# Redesigning a minibinder for the ATP synthase epsilon chain

The starting design was a helical minibinder of 93 residues, modelled with its first three helices against the strands and loops of the ATP synthase epsilon chain from Candidatus Uhrbacteria. All structures and outcomes here are computed predictions, plausible but never checked by experiment.

Target: MPLHFKLVTPERILFEEDASSVTLPTSEGEITILPKHVPLVAALKPGVAELTRADGATEDIAVSGGFIQVMEGDRVTVLADTAERGEELTMETIEKAKKHAEELMRQKKFAGDASFAEAAAALERELARYKTVVRHRARKGLPVLDRANLPKSKNEV

Starting design: MKEELEKLKKEFYELGKKIQKKLYEKTDEKFENMSDEELIKKWKEIRKYFKLLGDFGAFIAFVIFMAGDDLDEDEEELLKLKKEIEKIIKKNQ

Modelled complex:
Amino acid sequence: MPLHFKLVTPERILFEEDASSVTLPTSEGEITILPKHVPLVAALKPGVAELTRADGATEDIAVSGGFIQVMEGDRVTVLADTAERGEELTMETIEKAKKHAEELMRQKKFAGDASFAEAAAALERELARYKTVVRHRARKGLPVLDRANLPKSKNEV
Amino acid sequence: MKEELEKLKKEFYELGKKIQKKLYEKTDEKFENMSDEELIKKWKEIRKYFKLLGDFGAFIAFVIFMAGDDLDEDEEELLKLKKEIEKIIKKNQ
Repeated sequence: MPLHFKLVTPERILFEEDASSVTLPTSEGEITILPKHVPLVAALKPGVAELTRADGATEDIAVSGGFIQVMEGDRVTVLADTAERGEELTMETIEKAKKHAEELMRQKKFAGDASFAEAAAALERELARYKTVVRHRARKGLPVLDRANLPKSKNEV
Repeated sequence: MKEELEKLKKEFYELGKKIQKKLYEKTDEKFENMSDEELIKKWKEIRKYFKLLGDFGAFIAFVIFMAGDDLDEDEEELLKLKKEIEKIIKKNQ
């Protein structure tokens, strides 16, 4: 009995798949939802959502703030302001965006609380994206992929 | 002011948790019949509340999105708290 998981952004449905479990960052901490979970509403915190499919494969998704609803019938819907699959993110792009957000926070530290809060939220989003990329690369064995092409192909050529 | 905002956030969150079961009973029928397009449209409408208060805004948006016209006294208290928090945030300039 899998969960039916749906992830919604203002632009599209990013994910709609069956899963054996979903782990989501919430304001009360990280929660893992399994089939037969009681109905629940929670605030989605910026962070990494982890979807585990029936075959054991996992998908990491960087999420911003949002809304989680667990419904009867093993249905989970997440509404996120932004969301990206780990495979869609590059380390270089995230590092540049993170550095920019850090610089903006430093500049706004003495401006006003609202400007600083906006910069802090942007940085939290970029840190969630960064963590997602790191998890995705680790899960896909990217250190093995960084030894490149195939374990023996360079030496064989 | 920051202490007052954090107190209001906590009060709203605790009240939202208390009424959560009631809201599920009201929303299952409505949510089950919602198309993907309607869901995206609704999300666009309520996401502005997250910009105010992060995850706390999610509970405000949930109350507005799911409760509709069938609010009781507990939901009205949430709406009052929402308005108070919005005032505090706007006054931070």

Binder helix 2 laid L39, I40 and W43 across a surface including target V8, P10, I13 and L79, flanked by salt bridges from D36 to target K6 and from R47 to target D81. Helix 1 hydrogen-bonded to the target's backbone through Q20 and Y24, while helix 3 set F62 against target V41 and F67. Every change below was made to the binder, starting from the best version so far, called the working design.

1. If K2R+K17E+F62M+N92H is tested, it should come out behind the starting design. The model could not place it reliably on the target. Of the replaced residues, only F62 had made substantial contact, with target V41 and F67. Flexible methionine may have been a poor substitute for that ring, though the change was not isolated.

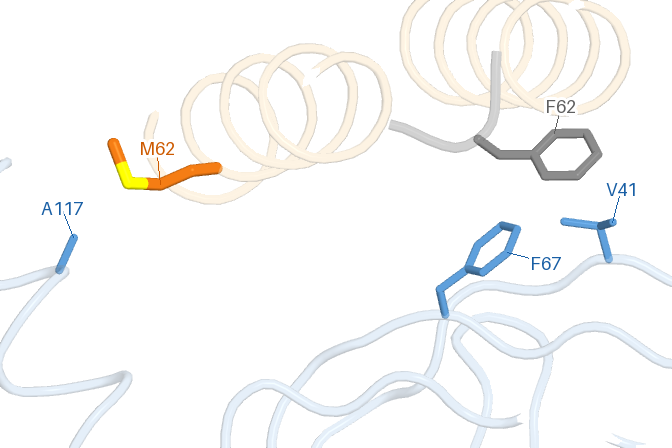
F62M overlaid on the earlier pose near target V41 and F67, with the old side chain gray, the new one orange and target residues blue. Throughout, dashed lines are the polar contacts of just the one model drawn; the text goes by what most predictions agree on, which may be fewer bonds.

2. Variant D36R+N92Y behaved as a weaker binder in the model, with no dependable pose. N92 had made no lasting contact, whereas D36 had paired with target K6. Arginine probably turned that attraction into repulsion, despite the acidic target E16 nearby.

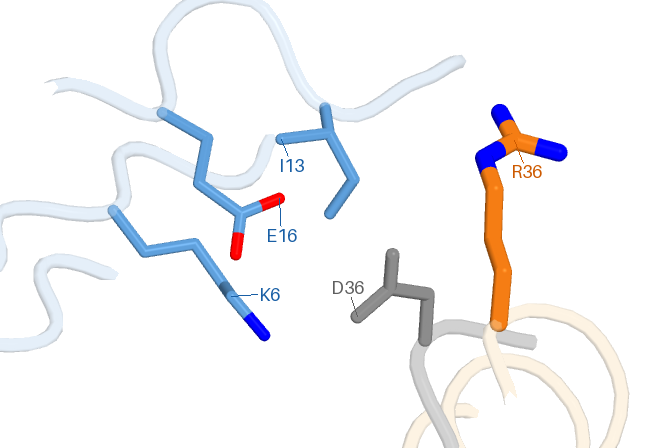
D36R overlaid on the earlier pose beside target K6, I13 and E16.

3. Per the model, L39F+I40L probably lowered affinity. L39 had rested against target V8 and L79, and I40 against target P10, R12 and I13. Both replacements were hydrophobic, yet no convincing complex emerged, suggesting that shape mattered on this patch as well as greasiness.

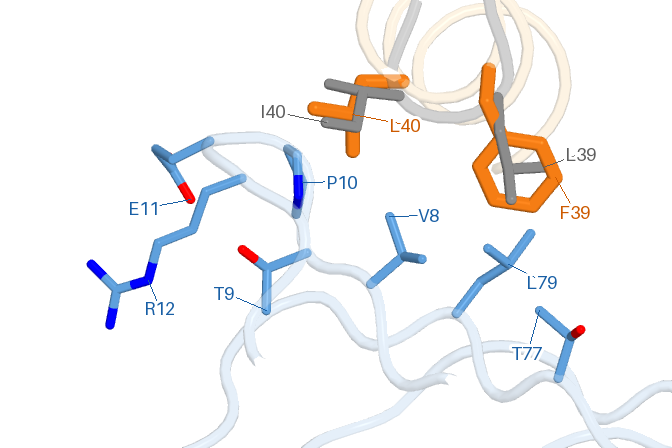
L39F+I40L with target V8, P10, R12 and L79.

4. Let's talk about L39W+F62Y. It was predicted to hurt binding, and its position on the target was uncertain. Tryptophan may have crowded target V8 and L79, or tyrosine's hydroxyl may have been unwelcome beside the nonpolar target V41 and F67.

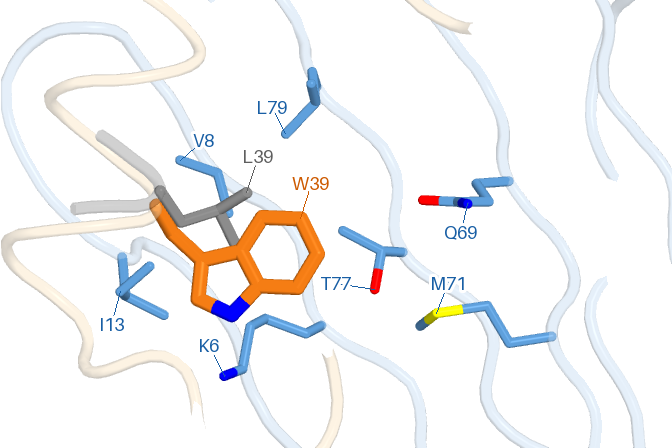
L39W among target V8, I13, T77 and L79.

5. Binding-wise, Q20N+D36N+L39W+R47P was predicted to be impaired. It had no trustworthy pose, and several causes were plausible. The changes removed the charges that paired with target K6 and D81, shortened the side chain reaching target V41's backbone, added bulk at 39 and put a helix-breaking proline into helix 2.

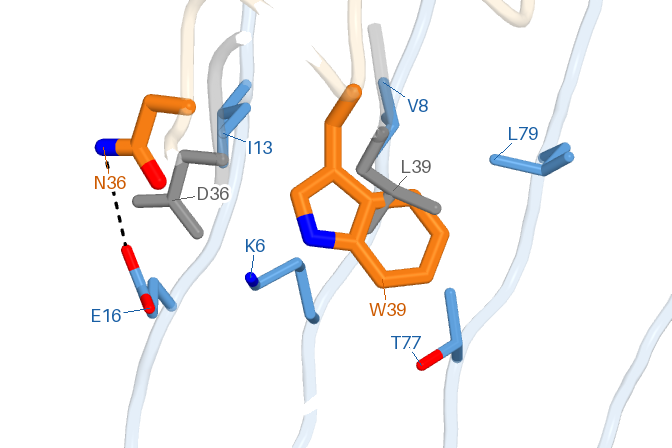
L39W and D36N near target K6, V8, E16 and L79.

6. In a test, I40T+F62Y should fall behind the working design. The model settled on no clear arrangement. Both changes added a hydroxyl to a nonpolar contact, one by target P10 and I13, the other by target V41 and F67. Burying a hydroxyl without a partner is costly, which could explain the result.

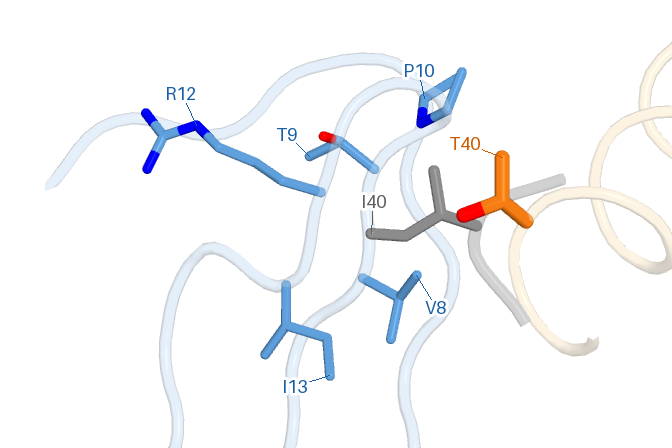
I40T beside target P10, R12 and I13.

7. Variant D28K+L39A behaved as a compromised binder in the prediction and could not be placed with confidence. Lysine might have been expected to suit the nearby target E72. Any such benefit was perhaps outweighed by alanine being too short to cover target V8 and L79.

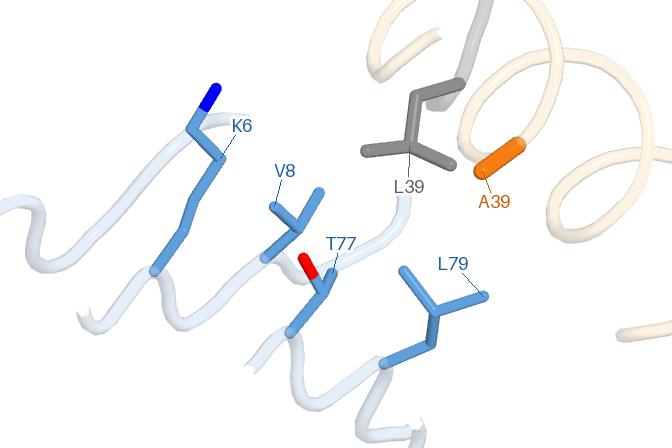
L39A with target K6, V8, T77 and L79.

8. According to the model, K17E+Q20G+Y24N+F59I probably reduced affinity. No reliable pose remained to inspect. Q20 and Y24 had both hydrogen-bonded to target V41's backbone, and the tyrosine had also covered target P39 and L40. Losing that grip was a plausible cause, especially as glycine loosens helices, but the four changes could not be separated.

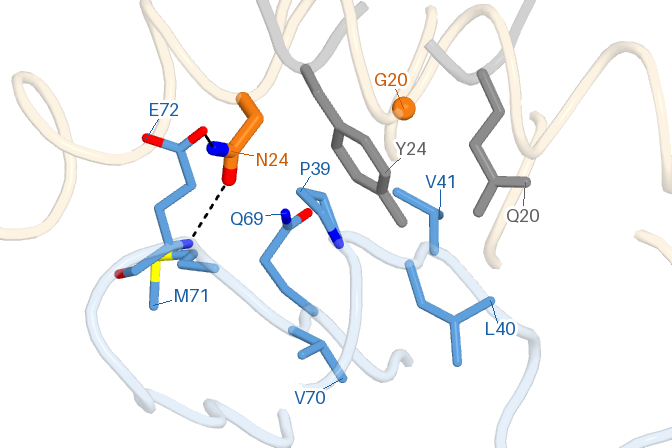
Y24N and Q20G near target P39, L40 and V41.

9. Consider R47K+M66D. It was predicted to weaken binding, leaving the binder's placement unresolved. Lysine kept the positive charge but may not have reproduced arginine's fit with target P10 and D81. M66 had only grazed target Q69, so aspartate there might instead have unsettled the binder's own helix. The starting design remained the working design.

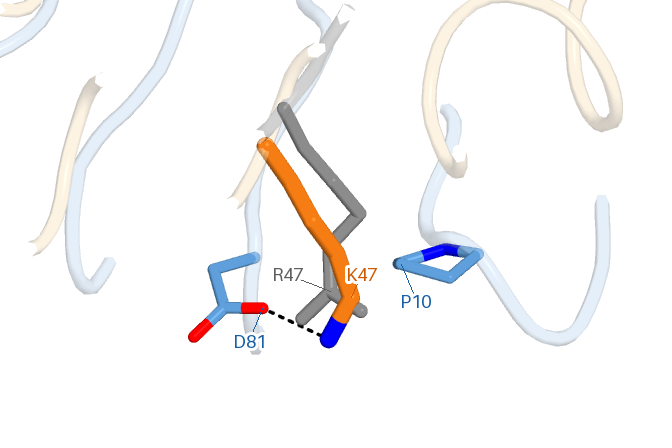
R47K beside target P10 and D81.

10. For binding, T27L+F59I was predicted to be an improvement. Leucine settled against target Q69, which threonine had only brushed. I59 reached target A42, A43 and F67, where phenylalanine had met just A42. Elsewhere, binder W43 gained contact with target F67, and binder Y13 lost its hydrogen bond to target E28. Closer packing probably outweighed that loss, and both changes entered the working design.

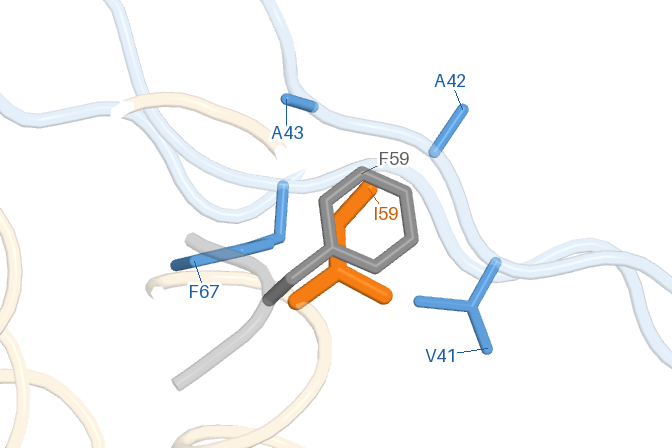
F59I with target V41, A42, A43 and F67.

11. If F31M+L39I+D55A+A61V is tested, it should come out about level with the working design. Position 31 lost touch with target M71, position 39 with target L79, and position 55 gave up a salt bridge it had by then formed with target K45. V61 stayed off the interface. The thinner contacts did not explain the even result, and the changes were not kept.

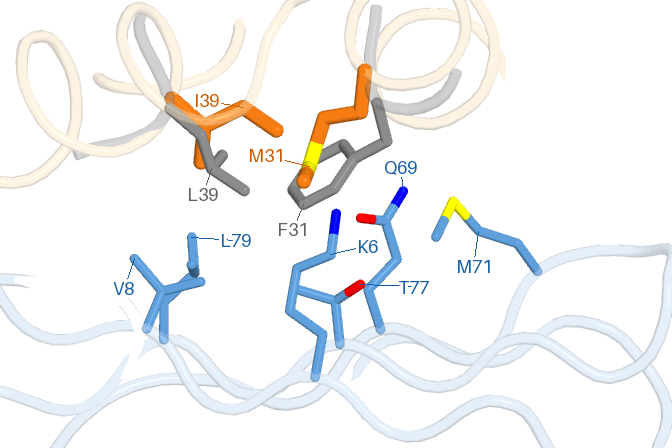
F31M and L39I near target V8, Q69, M71, T77 and L79.

12. Variant Y24L+D28N behaved as a poorer binder in the model and was set aside. L24 still met target V41 and added L40, while position 28 traded a hydrogen bond with target Q69 for one to target E72's backbone and a contact with M71. However, binder W43 and A58 lost target F67, and binder F62 lost target V41. Changes in helix 1 may have shifted the central hydrophobic contacts.

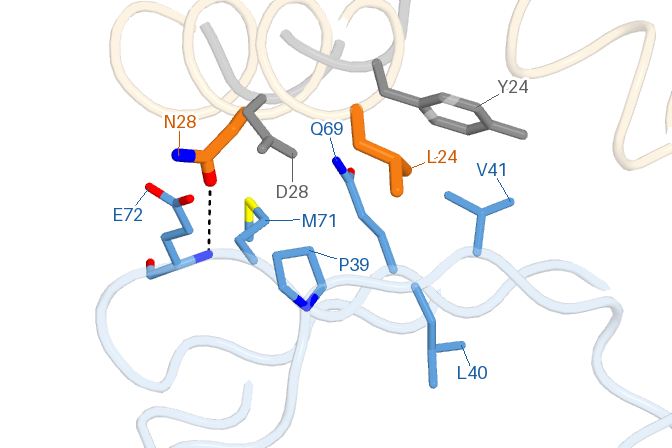
Y24L+D28N with target L40, V41, Q69, M71 and E72.

13. Per the model, F31M+F50Y+L53F+A67L probably boosted affinity. The contacts offered little explanation: M31 kept target Q69 but lost M71 and T77, Y50 touched target F67 as its predecessor had, and binder F53 and L67 made no consistent target contact. Better packing within the binder was one possibility. All four changes were carried forward.

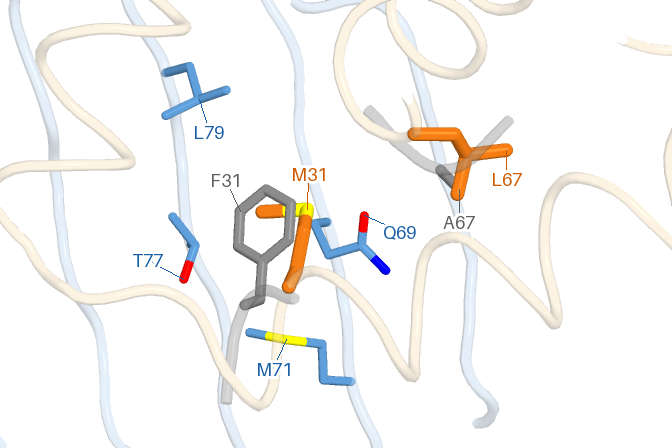
F31M and A67L shown with target Q69, M71, T77 and L79.

14. Let's look at D55Y+A58L. It was predicted to hurt binding and was dropped. Y55 lay against target A43 and K45 but could not keep aspartate's salt bridge to that lysine. L58 met target G66 instead of F67. Binder W43, Y50 and F62 also lost contact with target D81, F67 and V41 respectively, as though the extra bulk had wedged the surfaces apart.

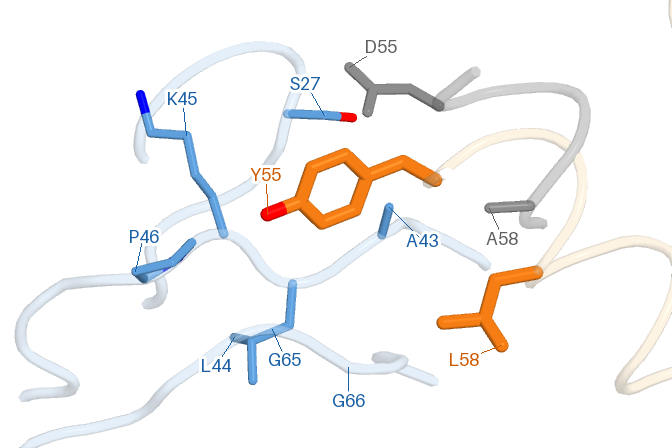
D55Y+A58L near target S27, A43, K45 and G66.

15. In predicted binding, L27P+F62I was severely impaired, with no credible pose. L27 had leaned on target Q69, and F62 had spanned target V41, F67 and L79. Proline probably disrupted helix 1, and isoleucine may have left the ring's space underfilled. The working design stayed as it was.

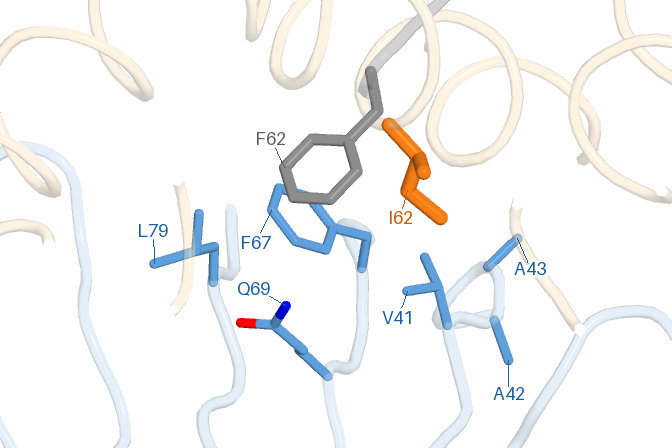
F62I among target V41, F67, Q69 and L79.

16. If D28N+E32K is tested, it should come out ahead of the working design. N28 kept contact with target M71 while removing a negative charge near target E72. K32 only skimmed target M71 and gave up glutamate's salt bridge to target R75, and binder W43 lost contact with target D81. Reduced repulsion may have outweighed these losses, though neither change was tried alone. Both were kept.

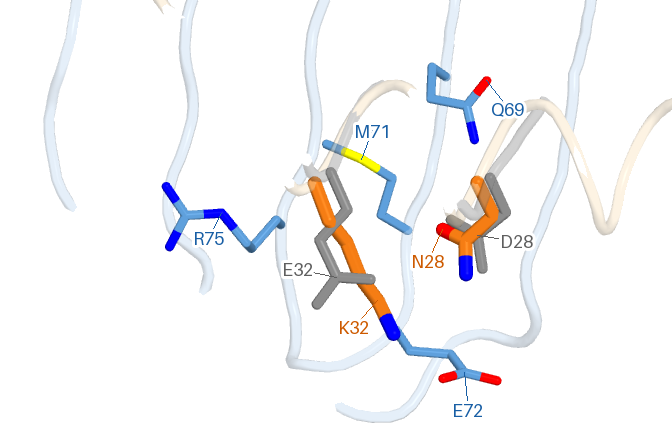
D28N+E32K with target Q69, M71, E72 and R75.

Design 16 was the best overall, predicted to be far better than the start. It carried T27L+D28N+F31M+E32K+F50Y+L53F+F59I+A67L.

Final design: MKEELEKLKKEFYELGKKIQKKLYEKLNEKMKNMSDEELIKKWKEIRKYYKLFGDFGAIIAFVIFMLGDDLDEDEEELLKLKKEIEKIIKKNQ

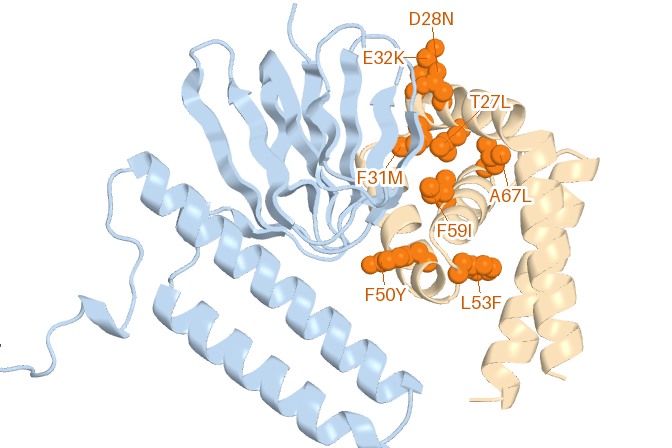
The final complex, with the target pale blue, the binder pale orange and side chains that differ from the start as orange spheres.

For this target, the predictions favored a closely fitted hydrophobic center with charge pairs at its edges. Binder W43 spanned target V8 to P10, F67 and L79 and hydrogen-bonded to target A80's backbone, although it was never varied. Around it, the preferred designs kept leucine at 39, isoleucine at 40, tyrosine at 24, phenylalanine at 62 and an aromatic ring at 50. Leucine at 27 and isoleucine at 59 were favored as a pair.

At the edges, the best design kept binder D36, R47 and D55 opposite target K6, D81 and K45, with a neutral residue at 28 near target E72. The predictions argued against helical prolines, a reversed charge at 36, aromatic rings or alanine at 39, added bulk at 55 and 58, and replacing Y24 or F62. Those changes always came with others, so each warning is an inference from combinations.